# Editing a nanobody against a LytTR-type domain protein

The target was an HTH LytTR-type domain-containing protein from Bacillales, and the binder was a nanobody (VHH).

Target sequence: MIRVGLVDDERLDLEKMVAIMKQIEGVEMVFATQSSEEAYREIKKNEIIFIERTGRTTTIVTTGEKYTTYQTLNELEKKLVERDFFRSHRSFIINIHYVKNFSLYTKHSYLVSFYQTKDTAMMSKEKMEEFQAKYF

Starting binder: QVQLVESGGGLVQAGGSLRLSCAASGSISNYLGMGWYRQAPGKQRELVAAIFITGSTKYADSVKGRFTISRDNAKNTVYLQMNSLKPGDTAVYYCNLVPVGLRGLERYWGQGTQVTVSS

This is the structural model for those sequences.
């Protein structure tokens, strides 16, 4: 796995750069813009399915590509103000529109499966109760 | 496509009992829960009872100890046993189902069944 951190700004064609990086095997892309508003617009073009924190990195799984950032889930929650996102676990945020199924994993947790990806997320028992109360 | 068919409503004296049933039909793979809401004239629709995929239940404070929700998974049917009915329980009772396994979480509602509790 190779991270990609990029910085530069409006001088570059962000769509062309993203397309080039998608062709590189084993690469996880990070945001590449001087503007956080522009970064959010690019992510929204590829709808987010779920977000996972592993160690010091956060992976954003979308209907298109995966993106990597050092932002924490707490920071990302503040930026994901829409009702469609739910913090399902200390390490996961899910998009409820892509949830396919819940399956028992342990007596304290559930696996969450999604449309359009084979990757799974987790829902803790406490968050399942909160989820039910919120969306039922 | 899911259809919900409610039954069991009617007129009953205060202190009496009724049992509501709601059968779900159609293509259902999984669901978050099934339950009952009610709406009295001039009021907002409110949750009465729910039973979730985990088996857990939830009740409105006003019905705790008097109402019991249960489920028959083989028939995709939920029941609401209503005991010690009060005139304040008079409302149209709606069954709902929130499925999972479709794109997104979409609520389905029954047509409603009238419960009238006379004093």
């Amino acid at each position: 796995m190779i991270r990609v951190g990029l910085v530069d700004d409006e001088r570059l064609d962000l769509e062309k750069m993203v397309a080039i990086m998608k062709q590189i095997e084993g690469v996880e892309m990070v945001f590449a813009t001087q503007s956080s508003e522009e970064a959010y617009r690019e992510i929204k073009k590829n709808e987010i399915i779920f977000i996972e924190r592993t160690g010091r990195t956060t992976t954003i799984v979308t209907t298109g590509e995966k993106y990597t950032t050092y932002q924490t889930l707490n920071e990302l929650e503040k930026k994901l103000v829409e009702r469609d996102f739910f913090r399902s676990h200390r390490s996961f945020i899910i998009n409820i529109h892509y949830v396919k199924n819940f399956s028992l994993y342990t007596k304290h947790s559930y696996l969450v499966s999604f449309y359009q990806t084979k990757d799974t997320a987790m829902m803790s028992k406490e968050k399942m109760e909160e989820f039910q109360a919120k969306y039922f | 496509q899911v259809q919900l068919v409610e039954s069991g409503g009617g007129l009953v004296q205060a202190g009496g009992s009724l049992r509501l049933s709601c059968a779900a039909s159609g293509s259902i793979s999984n669901y978050l829960g099934m339950g009952w809401y009610r709406q009295a004239p001039g009021k907002q629709r409110e949750l009465v009872a729910a039973i979730f995929i985990t088996g857990s239940t939830k009740y409105a404070d006003s019905v705790k100890g008097r109402f019991t929700i249960s489920r028959d998974n083989a028939k995709n049917t939920v029941y609401l046993q209503m005991n010690s009915l009060k005139p304040g329980d008079t409302a149209v009772y709606y069954c709902n189902l929130v499925p999972v396994g479709l794109r997104g979480l979409e609520r389905y509602w029954g047509q409603g069944t009238q419960v009238t509790v006379s004093s």

The site on the target included a helix carrying M128, E129, F131, Q132 and Y135, followed by the chain's last residue, F136. It extended to strand residues K100, N101, F102 and Y110, helical residues I96, H97 and Y98, and loop residues E47, V99 and Y115. Numbering was sequential along each chain and followed no antibody scheme. Nothing here was measured: all structures and effects on binding were predicted.

## 1. F52->L

Against the running best, then the starting binder, F52->L in CDR2 likely lost on binding by a wide margin. The binder's phenylalanine had rested against target Q132 and F136, whereas the leucine design could not be placed reliably. Leucine kept the position hydrophobic, which suggested that the ring's size or flat face mattered.

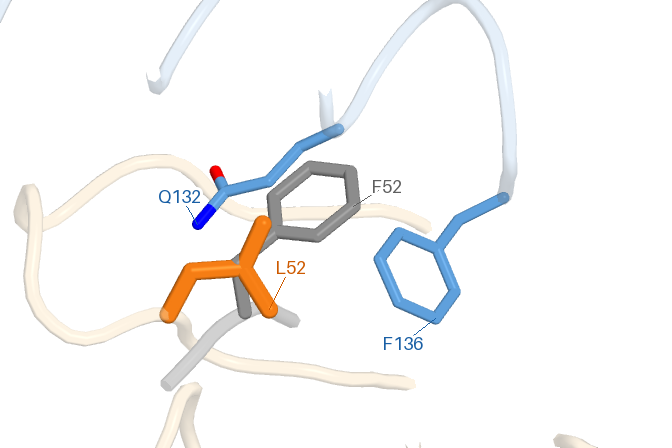
Binder edit F52->L, with the old side chain in gray, the new one in orange, and target Q132 and F136 in blue. These views use one predicted model apiece and draw its polar contacts as dashes; the text goes by what most predictions agree on, which may be fewer bonds.

## 2. F52->V

On this prediction, F52->V would make binding much weaker. No dependable arrangement of the complex emerged. Valine, short and branched close to the backbone, probably could not cover target Q132 and F136 as phenylalanine had. Both aliphatic replacements pointed to a need for a larger, perhaps aromatic, side chain, and binder F52 stayed.

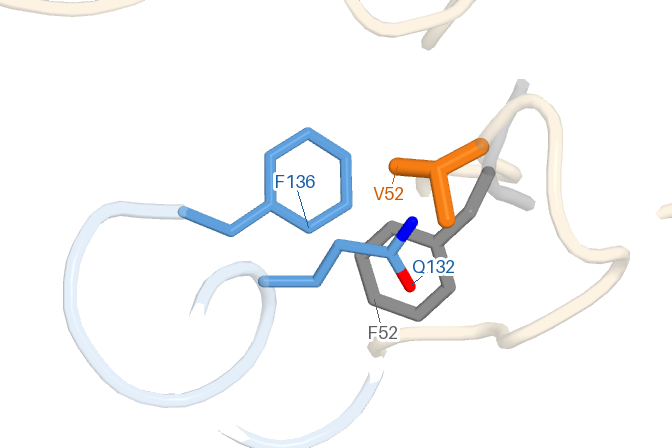
Binder edit F52->V beside target Q132 and F136.

## 3. N96->F

The N96->F design, edited at the base of CDR3, was likely to bind the target less avidly than the running best. The asparagine had only grazed target F136, and the phenylalanine design's placement was uncertain. A second ring can pair well with an aromatic residue, but there may have been too little room for one here.

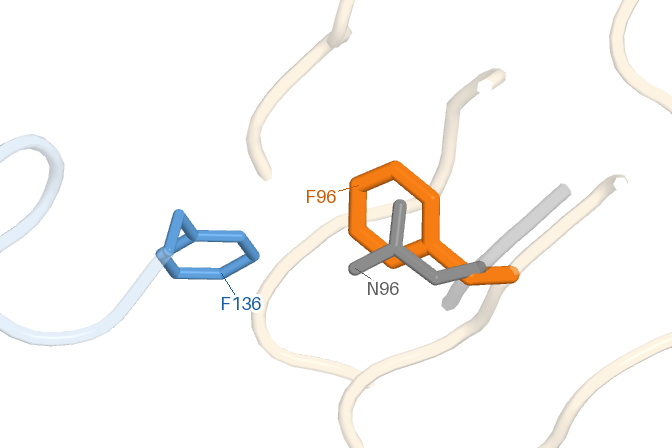
Binder edit N96->F beside target F136.

## 4. G33->P

Given G33->P in CDR1, the binder was expected to bind the target worse. Glycine had made glancing contact with target F136; with proline, the model offered no trustworthy contacts to compare. Proline adds bulk and restricts the backbone, and either could have disturbed the fit around the target's ring.

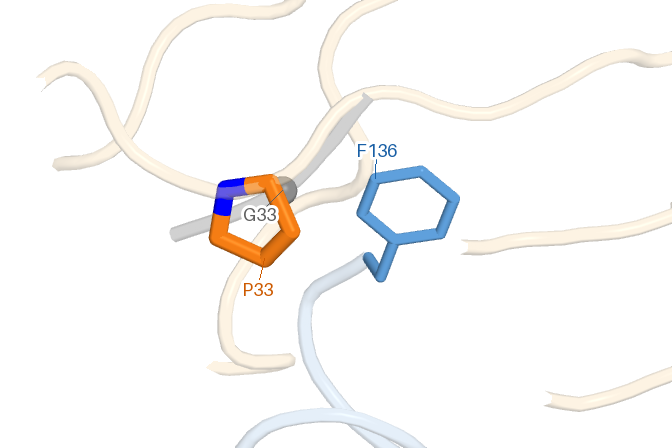
Binder edit G33->P near target F136, with the variant laid onto the earlier design's pose.

## 5. L32->R

L32->R in CDR1 was likely a major setback. The leucine had nestled among target F131, Q132 and Y135, and the arginine design found no well-defined position. A compact hydrophobic side chain suited this largely aromatic helix face, where a long, charged one was probably costly to bury.

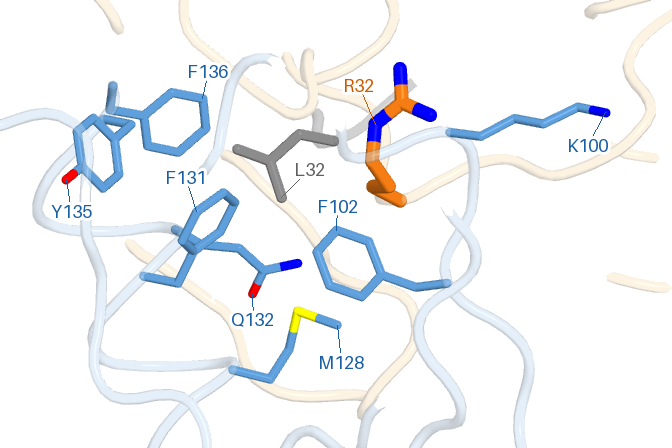
Binder edit L32->R with surrounding target residues, including F102, F131, Q132 and Y135.

## 6. V100->I

With V100->I in CDR3, predicted affinity for the target was maintained. Isoleucine lay against target V99 and F102 just as valine had, so the extra carbon reached no new partner. Elsewhere, binder N30 lost its hydrogen bond to target N101. Either branched hydrophobic residue seemed acceptable, and the running best kept valine.

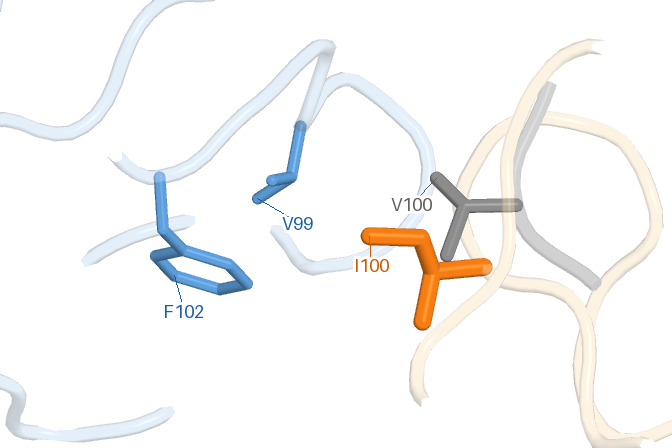
Binder edit V100->I beside target V99 and F102, with the old binder laid onto the new pose.

## 7. G35->T

G35->T in CDR1 likely lost heavily on binding against the running best. Glycine had sat just within reach of target F136, and the threonine design gave no convincing complex. The absence of a side chain may have left space for the target's ring, which threonine would have crowded.

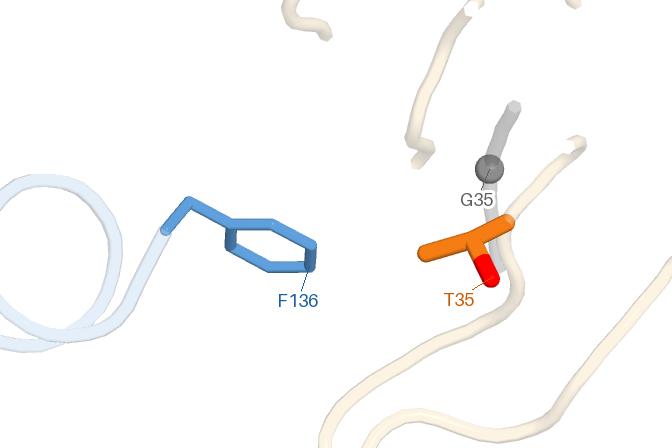
Binder edit G35->T beside target F136.

## 8. L105->Q

On this prediction, L105->Q in CDR3 would leave binding about the same. Leucine had leaned on target Y135, while the more polar glutamine held no lasting contact. Binder R103 meanwhile gained contact with target H97, possibly offsetting the loss. The edit was not carried forward.

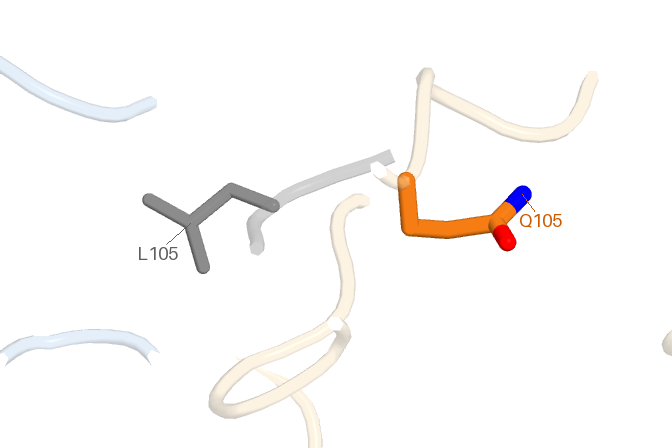
Binder edit L105->Q, with the old binder laid onto the new pose and no target residue close enough to draw.

## 9. I53->L

The I53->L design, edited in CDR2, was likely to bind the target more avidly than the running best. Isoleucine had only brushed target Q132, but the leucine's backbone formed a hydrogen bond to it. Neighbouring binder T54 left target Y110, hydrogen-bonded to target E129, and settled against Q132 with a backbone hydrogen bond of its own.

Moving the side-chain branch away from the backbone may have let the loop sit better against the helix's polar residues. This design became the running best.

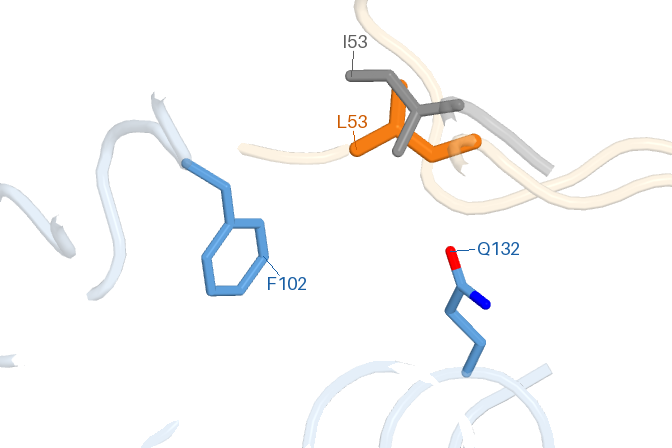
Binder edit I53->L beside target F102 and Q132.

## 10. V100->P

Given V100->P in CDR3, the binder was predicted to bind the target worse. In the new running best, the valine contacted target N101 and F102; proline kept only N101. Valine and isoleucine had both reached F102, so losing that hydrophobic contact was a plausible cause. Valine was retained.

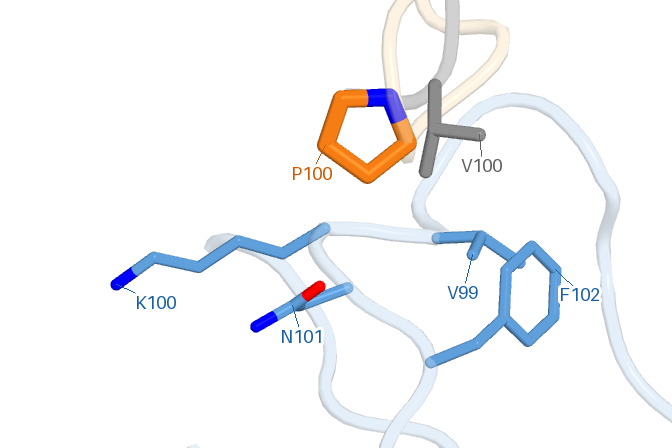
Binder edit V100->P alongside target V99, K100, N101 and F102.

## 11. Y31->I

Y31->I in CDR1 was likely a wash. Neither tyrosine nor isoleucine engaged the target consistently. The position appeared to lie outside the working interface, which would explain why exchanging a ring for an aliphatic chain mattered little. Tyrosine stayed.

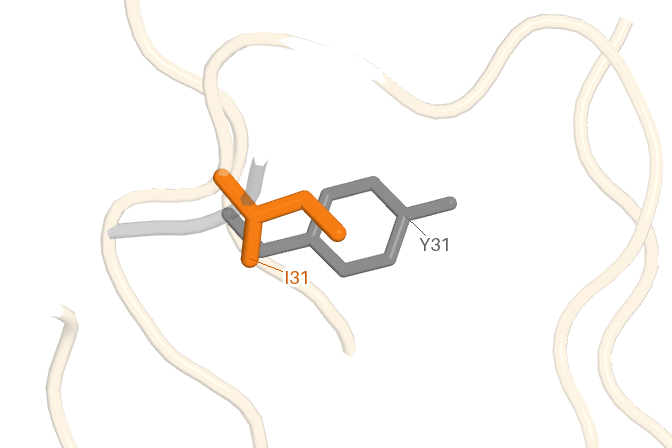
Binder edit Y31->I, with no target residue close enough to draw.

## 12. V98->G

With V98->G in CDR3, computed affinity for the target decreased. Valine had pressed against target F136, which glycine scarcely reached. Binder L32 picked up contact with F136, and binder V100 with target V99, but these apparently did not replace the missing hydrophobic side chain. The edit was dropped.

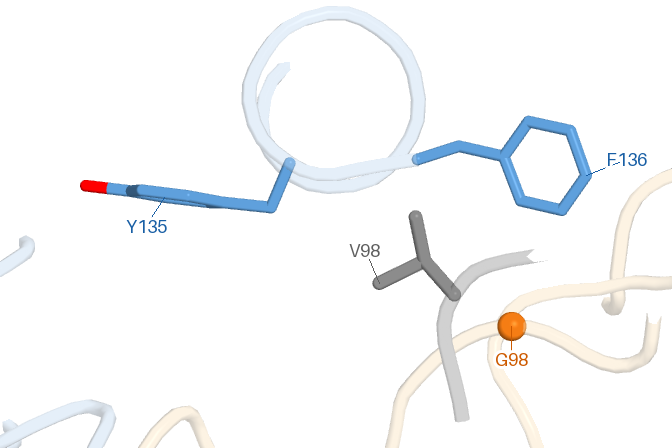
Binder edit V98->G beside target Y135 and F136.

## 13. E106->P

Against the running best, E106->P in CDR3 likely won on binding. Neither residue had a persistent target contact, and the gains appeared nearby. Binder R103 met target H97 and recovered the salt bridge to target E47 seen in the starting complex, while binder L105 reached target F131.

Proline may have held the loop in a shape that presented these neighbours well, although removing glutamate's charge could also have helped. The running best now carried I53->L and E106->P.

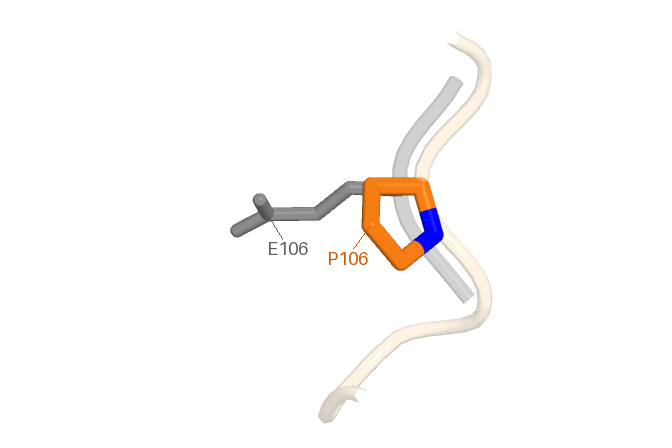
Binder edit E106->P, with no target residue near enough to be shown.

## 14. R107->P

On this prediction, R107->P in CDR3 would make binding far weaker. Arginine had lain against target F136 and hydrogen-bonded to its backbone; the proline design could not be positioned with confidence. Proline lacked both the reach and a hydrogen-bond donor, and a second consecutive proline may also have distorted the loop. Arginine was kept.

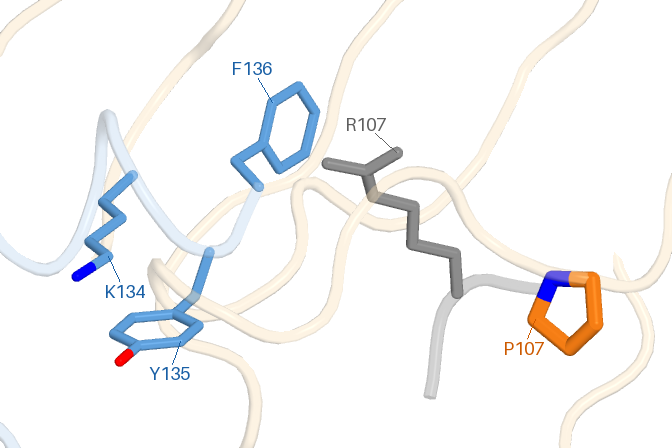
Binder edit R107->P near target K134, Y135 and F136, with the variant laid onto the earlier design's pose.

## 15. L53->N

The L53->N design, edited in CDR2, was likely to bind far less avidly than the running best. Leucine had supplied a backbone hydrogen bond to target Q132, and the asparagine design's binding position was unresolved. Asparagine has the same backbone groups, so that bond alone did not explain the result. Perhaps a hydrophobic side chain was needed to seat the loop near target F102 and Y110. Leucine remained.

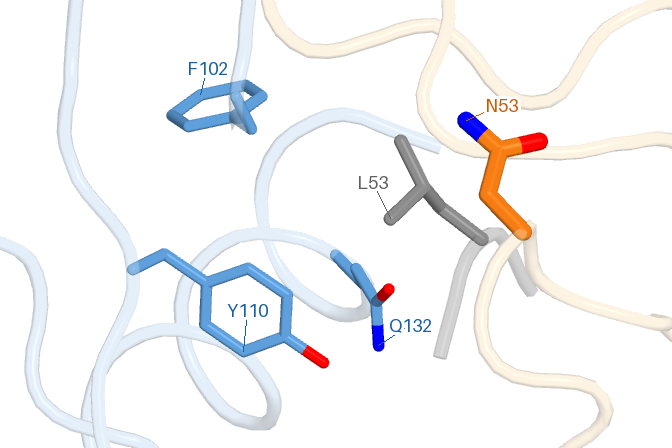
Binder edit L53->N near target F102, Y110 and Q132, with the variant laid onto the earlier design's pose.

## 16. N30->Q

Given N30->Q in CDR1, the binder was expected to bind the target better. Asparagine had hydrogen-bonded to target N101. Glutamine instead lay along target N101 and F102 and hydrogen-bonded to the backbone of F102. Binder L53 also gained contact with target F102 and Y110. The extra methylene probably let the same amide group reach the strand's backbone, and the edit was kept.

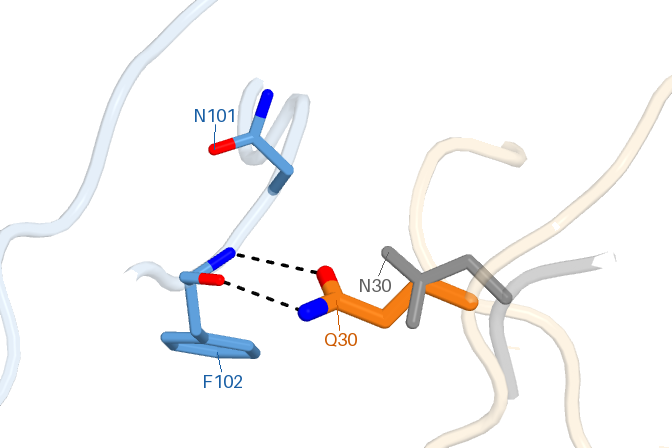
Binder edit N30->Q beside target N101 and F102.

## The resulting binder

The best design overall combined N30->Q, I53->L and E106->P. It was predicted to bind far better than the starting binder, and its interface was modelled with confidence.

Final binder: QVQLVESGGGLVQAGGSLRLSCAASGSISQYLGMGWYRQAPGKQRELVAAIFLTGSTKYADSVKGRFTISRDNAKNTVYLQMNSLKPGDTAVYYCNLVPVGLRGLPRYWGQGTQVTVSS

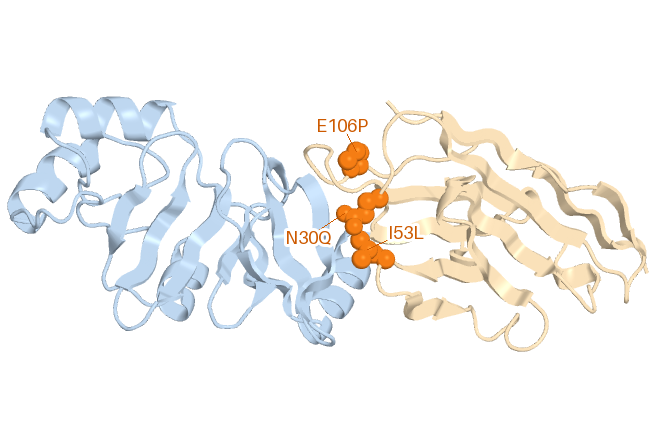
The whole final complex, with the target in pale blue, the binder in pale orange, and the side chains from N30->Q, I53->L and E106->P as orange spheres.

## What this target wants from a binder

The predictions favored a close fit around target F136, provided by binder A50, F52, N96, V98 and R107. They preferred an aromatic ring at binder position 52, a hydrophobic side chain at 98 and arginine's reach at 107. Enlarging binder G33, G35 or N96 was unfavorable in each case tried, probably through crowding or backbone strain.

Along the target's helix, they favored hydrophobic binder L32 against F131 and Y135, with CDR2 supplying hydrogen bonds to E129 and Q132 through binder T54, S56 and the L53 backbone. Leucine at binder position 53 fared better than isoleucine and much better than asparagine. At target F102, the preferred binder partners included a long amide at 30 and valine or isoleucine at 100.

In CDR3, the predictions favored proline at 106, which had no steady contact itself but may have helped positively charged binder R103 pair with target E47. Binder positions 31 and 105 each tolerated the one replacement tried. The binder changes to avoid were proline at contacting positions 33, 100 and 107, arginine at 32, smaller aliphatic residues at 52, and loss of the side chain at 98.